Nanobody substitutions against a Shewanella DUF2314 protein

Target, a DUF2314 domain-containing protein from Shewanella: MIALRAGPLKALLRSNAAHSLSVKDTMVEFELESGEQLHAEAPDTFWIPPLDARQSLSSGDIVKLVFRIEEDGEVNVERMWVVVKEATAKGYVGILDNDPYCTDQIQAGLELEFAPKHIIDIYADD

Starting nanobody, numbered sequentially along the chain: DVQLQASGGGSVQAGGSLRLSCVASQNIFDFIVMGWYRQVPGSQRERVALILSRTIIYAGSVEGRFTISRDNAKNSIYLQMNNLKPEDSAVYYCRAVDRRSYWGQGTQVTVSS

Predicted starting complex, target first:
Amino acid sequence: MIALRAGPLKALLRSNAAHSLSVKDTMVEFELESGEQLHAEAPDTFWIPPLDARQSLSSGDIVKLVFRIEEDGEVNVERMWVVVKEATAKGYVGILDNDPYCTDQIQAGLELEFAPKHIIDIYADD
Amino acid sequence: DVQLQASGGGSVQAGGSLRLSCVASQNIFDFIVMGWYRQVPGSQRERVALILSRTIIYAGSVEGRFTISRDNAKNSIYLQMNNLKPEDSAVYYCRAVDRRSYWGQGTQVTVSS
Repeated sequence: MIALRAGPLKALLRSNAAHSLSVKDTMVEFELESGEQLHAEAPDTFWIPPLDARQSLSSGDIVKLVFRIEEDGEVNVERMWVVVKEATAKGYVGILDNDPYCTDQIQAGLELEFAPKHIIDIYADD
Repeated sequence: DVQLQASGGGSVQAGGSLRLSCVASQNIFDFIVMGWYRQVPGSQRERVALILSRTIIYAGSVEGRFTISRDNAKNSIYLQMNNLKPEDSAVYYCRAVDRRSYWGQGTQVTVSS
């Protein structure tokens, strides 16, 4: 169970804001990396969806975000799927759909805020 | 080389029920998404229901009437379709996605007035 300031599954994260979780004397922090920045640093090898697509999502759309997770001084970066719950004035609220490999202190079901700049992939219905 | 076998379609009167099954040739734990889509001839295939690791998503037109479920031990997903309407008539396809997208051959559902 991840215990945040308002209890499990109530953590809301701002874009690029660090977030600290404390469970049984273990500290885990995570933040979202900017997909736009990752693209800018490697434009030939790291592609992201067009801004128009990233700005026009609705409840039930599925996106991939980059989680930078720090636990006990170790940093791991994981790309994970998030389901859009609703659009907001600054972006979106979404729900993490999968557990990271690097820690059991973050679990699917986590609610978080993110912005179009964080989105690195959008699930396509084909 | 992943294969999906969809079954359970048929003809039913409006208000009736059907249960679709989709069996994968591999362990379904490895897919990021599985789901059901449907298509009426001449139209685009539309999403009906998706099941992710923890999240289930339904098309608005079927929410409350259809239920998707998963049985990892049988490498299967299911679609329980209740209170069927003529507009639910379509070929239903199951889909599984990892790095690639895999489609079943489809199963016909026909709902009479």

Every structure and outcome here is a computed prediction, and none comes from experiment.

1. Arg95Gly and Ser101Arg both lie in CDR3. Arg95 hydrogen-bonds to the target's Tyr123 and the backbone of Ala124 and Asp125, and forms a salt bridge with Asp126, which the nanobody's Ser101 only grazes. Predicted binding is weaker, so the starting design stays. Gly95 loses contact, and Arg101 takes over the hydrogen bonds but not the salt bridge. This acidic tail may be better served from position 95.

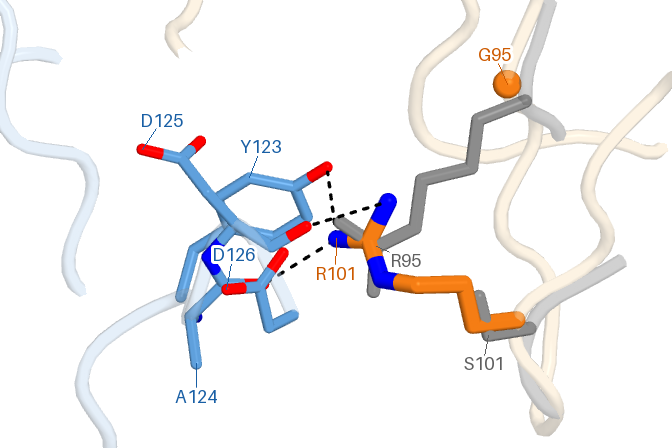
Ser101Arg and Arg95Gly by target residues Tyr123 to Asp126, with old side chains gray, new ones orange and the target blue. In every panel, a dashed line is a polar contact in that particular model; the text goes by what most predictions agree on, which may be fewer bonds.

2. Val33Thr changes a CDR1 residue resting on the target's Tyr123, and Ile57Asp a CDR2 residue lying against its Gly60, Ile62 and Val83. The predicted loss is large, and the mutant cannot be placed reliably. Both substitutions bring polar groups to nonpolar contacts, and burying a carboxylate is probably especially costly.

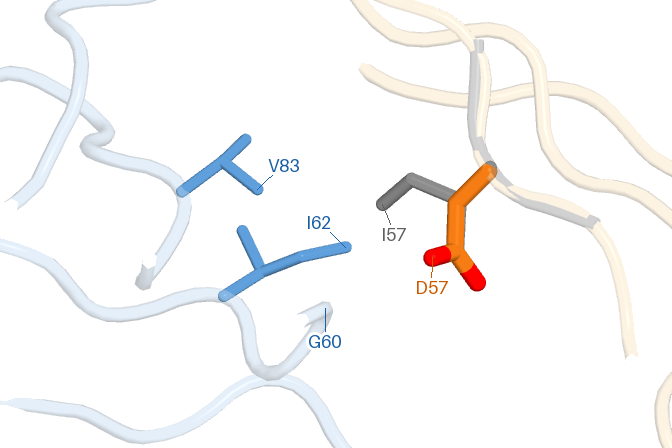
Ile57Asp, overlaid on the earlier pose, with target Gly60, Ile62 and Val83.

3. Ile32Phe alters CDR1 where it meets the target's Trp81. Thr55Ile replaces a CDR2 residue that touches the target's Val83 and hydrogen-bonds to Asp97 through side chain and backbone. The pair is expected to help and becomes the best design so far. The pose shifts: Phe32 makes no lasting contact, but the nanobody's Phe31 and Val33 now engage Trp81. Ile55 keeps the backbone bond and nestles among the target's Ile2, Leu4, Val83 and Ile95. That hydrophobic burial may contribute, though neither substitution is tested alone.

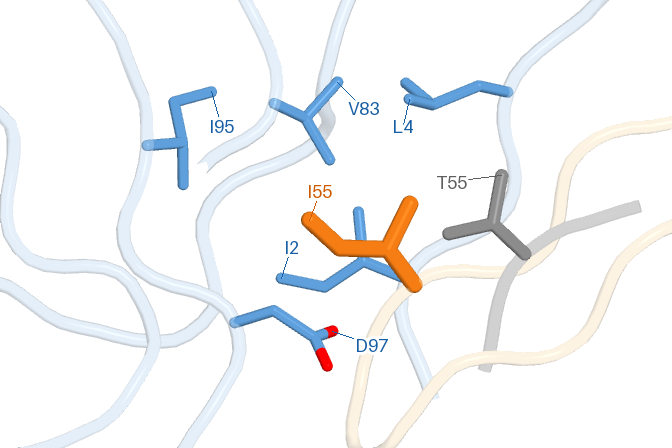
Thr55Ile with target Ile2, Leu4, Val83, Ile95 and Asp97.

4. Phe31Ser and Ser53Arg change residues whose backbones hydrogen-bond to the target, at Trp81 and Asp97 respectively; Ser53 also touches Asp97 and Asn98. This mutant is expected to reduce affinity sharply and is dropped. Arg53 keeps its backbone bond and adds one to the target's Asp99 backbone, while Ser31 loses contact. Perhaps the phenylalanine supports the shape of CDR1, or arginine is too bulky at 53.

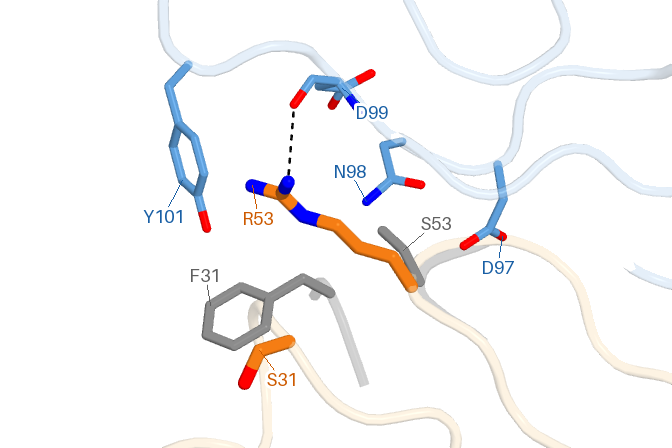
Ser53Arg and Phe31Ser with target Asp97, Asn98, Asp99 and Tyr101.

5. Ile57Val shortens a side chain now touching the target's Leu4 and Ile62, and Val97Leu lengthens one in CDR3 that touches Tyr123. Predicted binding is much weaker, with no dependable pose. Both residues remain hydrophobic, which suggests that at least one site demands a particular shape.

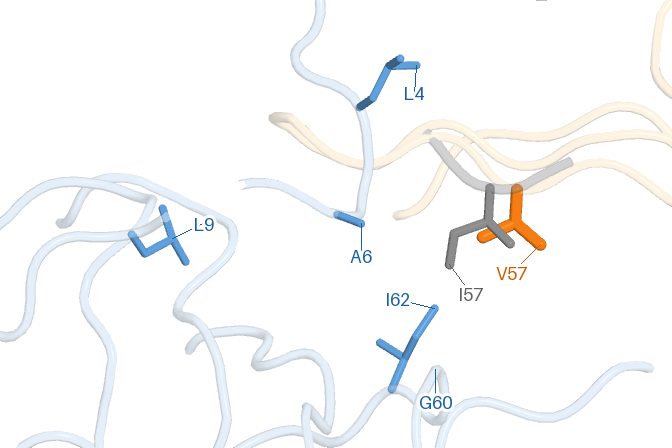
Ile57Val with target Leu4, Ala6, Leu9, Gly60 and Ile62.

6. Leu50Val and Ala59Leu are in CDR2, where Leu50 leans on the target's Tyr123 and Ala59 brushes its Ala6. The result is a predicted loss, and neither is kept. Val50 still reaches Tyr123, while Leu59 finds no stable partner and neighboring contacts rearrange. Valine may cover the ring less well, but the contacts give no clear explanation.

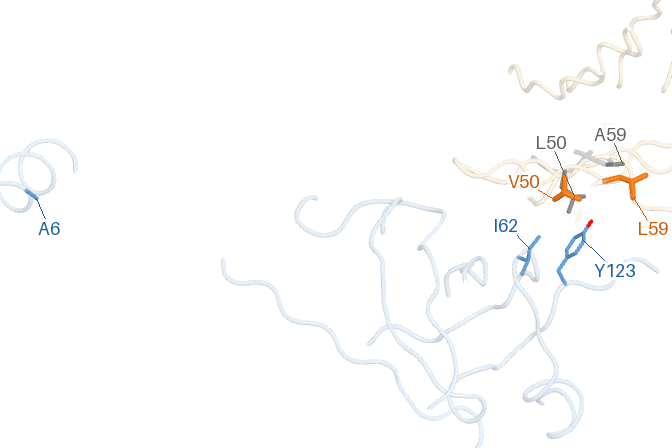
Leu50Val and Ala59Leu with target Ala6, Ile62 and Tyr123.

7. Leu50Ser changes the same contact with the target's Tyr123. It comes with Ile56Leu, at a CDR2 residue that touches the target's Met1 and Ala3 and pairs backbones with Ile2 and Leu4. The combination is expected to hurt badly, and no convincing complex emerges. Serine would strip nonpolar cover from the tyrosine, and leucine may favor the extended backbone less than a beta-branched isoleucine does.

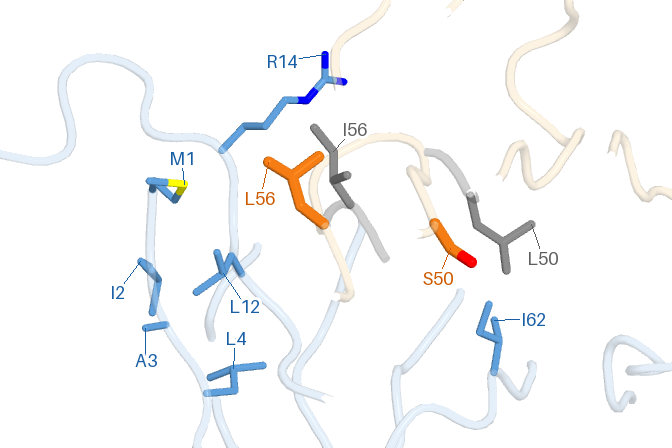
Ile56Leu and Leu50Ser with target Met1 to Leu4, Leu12, Arg14 and Ile62.

8. Leu50Trp enlarges the side chain beside the target's Tyr123, while Ile55Val trims the one among its Ile2, Leu4, Val83 and Ile95. Again the predicted loss is large and the pose uncertain. Tryptophan may overfill the space. Together with the valine and serine mutants, this hints that leucine is the size that fits at 50, although each had a second substitution.

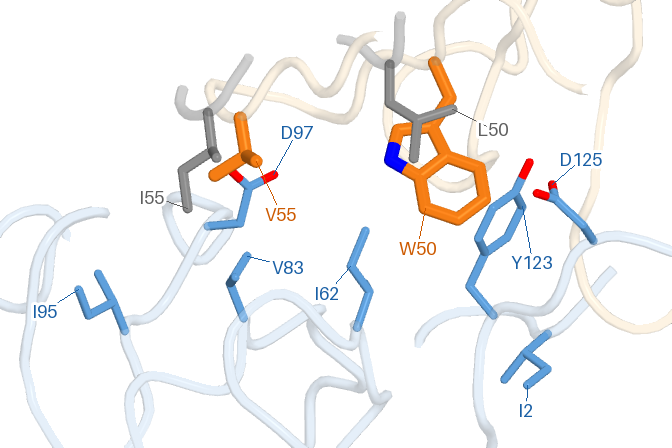
Ile55Val and Leu50Trp with target Ile2, Ile62, Val83, Ile95, Asp97, Tyr123 and Asp125.

9. Phe31Trp and Val33Pro both alter CDR1, where Phe31 bonds through its backbone to the target's Trp81 and Val33 touches Trp81 and Tyr123. Predicted binding is far weaker, leaving the third mutant as the best design so far. Pro33 retains both aromatic neighbors, but Trp31 trades the backbone bond for contact with the target's Tyr101, and CDR2 loosens from Ala3 and Leu4. Proline's constrained backbone or the larger ring may distort the loop.

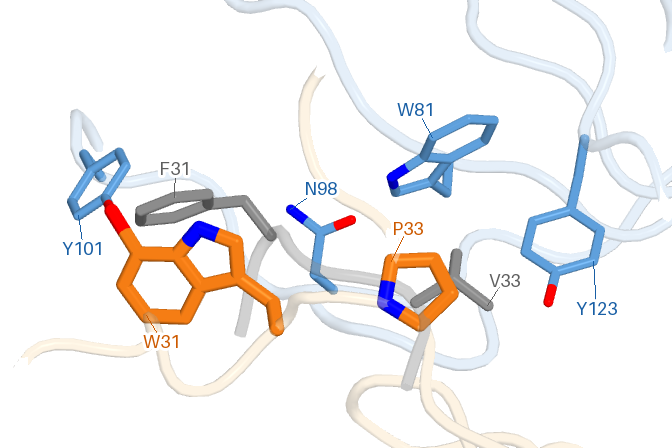
Val33Pro and Phe31Trp with target Trp81, Asn98, Tyr101 and Tyr123.

10. Arg54Tyr and Ile55Ser are neighbors in CDR2. Arg54 forms a salt bridge with the target's Asp99, touches Ala108 and pairs with the Ile2 backbone; Ile55 fills the hydrophobic patch around Val83. These substitutions are expected to enhance affinity, and both are carried forward. In a shifted pose, Tyr54 lies across the target's Ile95, Asp97, Ala108 and Gly109, while Ser55 restores a side-chain hydrogen bond to Asp97. A flat ring and a hydroxyl plausibly make up for the lost salt bridge and isoleucine contacts.

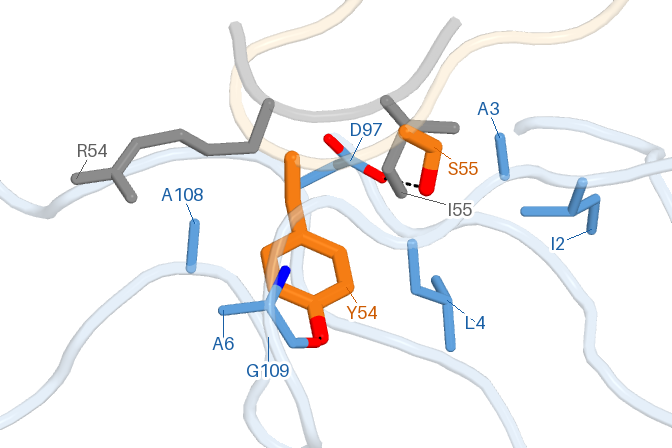
Arg54Tyr and Ile55Ser with target Ile2, Ala3, Leu4, Ala6, Asp97, Ala108 and Gly109.

11. Leu52Met changes a CDR2 residue touching the target's Ile62 and Asp97, and Ser55Glu replaces the hydroxyl bonded to Asp97. Predicted binding is essentially unchanged, so the tenth mutant stands. Met52 reaches further, to the target's Trp81 and Val83, while Glu55 keeps the backbone bond but sets a negative charge beside Asp97. Added contact and repulsion may cancel, or both may matter little.

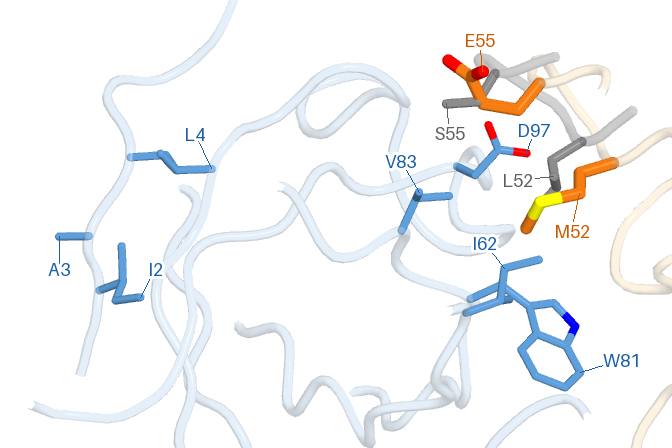
Leu52Met and Ser55Glu with target Ile2, Ala3, Leu4, Ile62, Trp81, Val83 and Asp97.

12. Ile56Leu returns, now at a position without persistent target contact, alongside Asp98Ile, which removes a CDR3 salt bridge to the target's Lys64. The mutant is expected to hurt and is set aside. Neither new residue holds the target, and CDR1 rearranges, with Asp30 and Phe31 letting go as Phe32 engages. The missing salt bridge is a possible cause, but leucine at 56 has now accompanied two predicted losses.

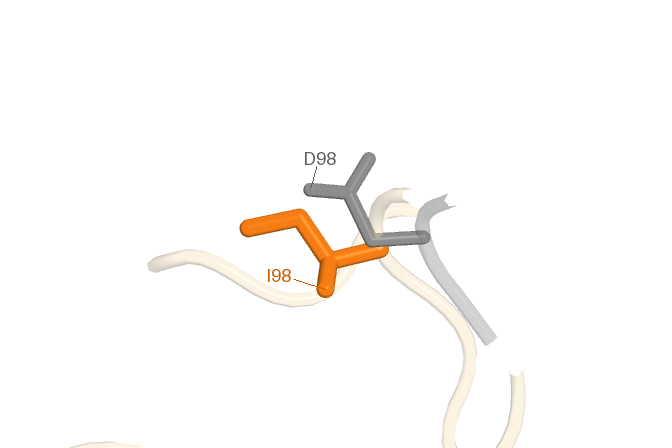
Asp98Ile, with the previous nanobody overlaid on the new pose and no target residue near enough to draw.

13. Asp30Arg reverses a CDR1 charge at a residue that touches the target's Tyr101 and bonds through its backbone to Asn98. Tyr54Arg replaces the ring lying over Ile95, Ala108 and Gly109. The prediction is about level, and neither is adopted. Arg30 keeps the old contacts and adds a bond to the target's Asp99 backbone. Arg54 misses Ile95 but still covers Ala108 and Gly109, so tyrosine appears dispensable, unless Arg30 is compensating.

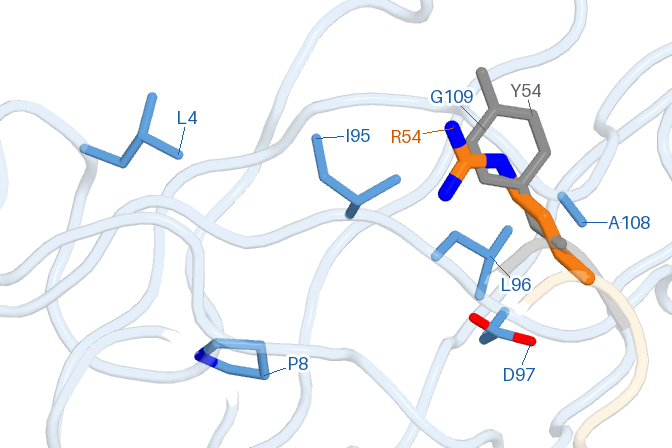
Tyr54Arg with target Leu4, Pro8, Ile95, Leu96, Asp97, Ala108 and Gly109.

14. Val33Arg puts a long, charged side chain where valine meets the target's Trp81 and Tyr123, and Ser55Asn changes the hydrogen-bond partner of its Asp97. A large predicted loss follows. The pose moves, and Arg33 keeps Tyr123 but loses Trp81. Asn55 still bonds to Asp97 and adds contacts with the target's Val83 and Ile95, so suspicion falls on position 33, where threonine and proline also accompanied steep predicted losses.

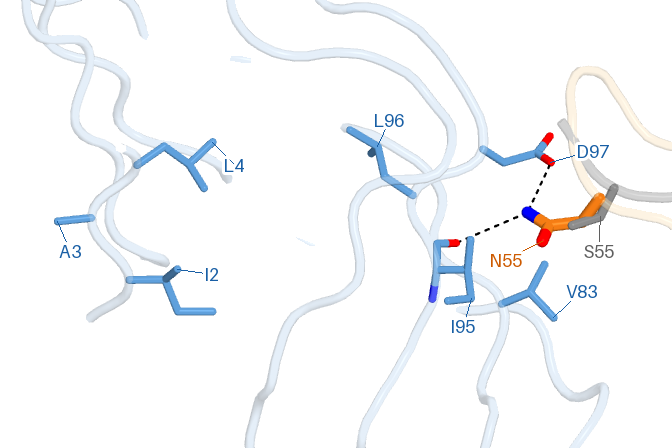
Ser55Asn with target Ile2, Ala3, Leu4, Val83, Ile95, Leu96 and Asp97.

15. Phe32Met replaces a CDR1 ring that only skims the target's Trp81, and Arg99Asp reverses a CDR3 charge close to its Arg79. This is a predicted gain, and the mutant becomes the best design so far. Met32 touches both Trp81 and Tyr123, while Asp99 makes no regular contact. As the pose shifts, the nanobody's Arg47 and Ile57 regain the target's Gly60, and Asp30 and Phe31 give up contacts. A flexible side chain between the aromatic rings and relief of charge repulsion could each contribute.

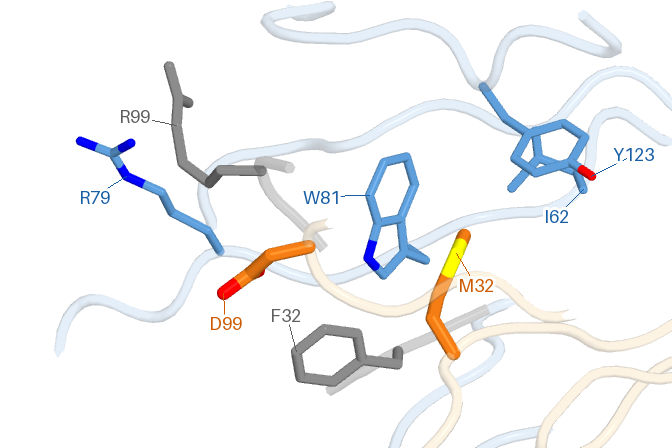
Phe32Met and Arg99Asp with target Ile62, Arg79, Trp81 and Tyr123.

16. Tyr54Met removes the ring over the target's Ile95, Ala108 and Gly109. Arg95Ile removes the side chain that hydrogen-bonds to Tyr123 and the Ala124 backbone and lies against Asp125. The pair is expected to reduce affinity greatly, and its placement is unreliable. Position 54 has tolerated arginine, whereas both mutants lacking Arg95 lose ground, so the likelier cause is that isoleucine offers the acidic tail neither charge nor hydrogen bonds.

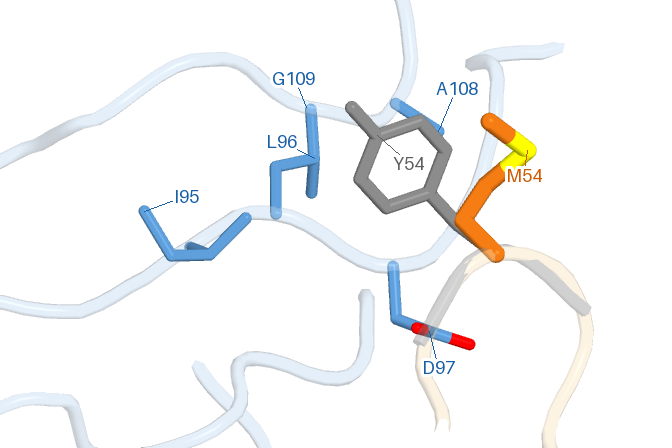
Tyr54Met, overlaid on the earlier pose, with target Ile95, Leu96, Asp97, Ala108 and Gly109.

The best design overall is the fifteenth mutant, which differs from the start by Ile32Met, Arg54Tyr, Thr55Ser and Arg99Asp. Its interface is modelled with confidence, and its predicted binding is much stronger than the starting nanobody's.

Final sequence: DVQLQASGGGSVQAGGSLRLSCVASQNIFDFMVMGWYRQVPGSQRERVALILSYSIIYAGSVEGRFTISRDNAKNSIYLQMNNLKPEDSAVYYCRAVDDRSYWGQGTQVTVSS

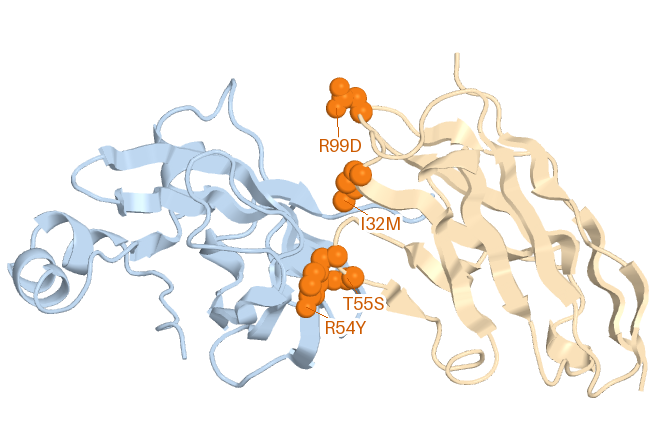
The final complex, with the target pale blue, the nanobody pale orange and side chains that differ from the start as orange spheres.

The predictions favor a binder that surrounds the target's Tyr123 with well-fitted nonpolar side chains: valine at 33 and 97, leucine at 50, and methionine at 32, which also reaches Trp81. Beside these, the target's acidic tail favors hydrogen-bond donors and positive charge, supplied by Arg95 and the framework's Tyr37 and Arg47, all of which meet Asp125. The two framework residues were never varied.

In CDR2, the backbone at 53 to 55 holds the target's Asp97. Serine at 55 adds a hydrogen bond, though that position accepts quite different side chains, and either tyrosine or arginine at 54 can cover the target's Ala108 and Gly109. The hydrophobic surface around the target's Ile62 and Val83 suits isoleucine at 57 and leucine or methionine at 52.

Because the substitutions came in pairs, the cautions are inferences. The predictions argue against removing Arg95, replacing Phe31, resizing Leu50, or putting polar or charged groups at 33 and 57, and they may also disfavor a positive charge facing the target's Arg79. Even conservative hydrophobic swaps at 56, 57 and 97 came with predicted losses, so shape seems to matter as much as hydrophobicity.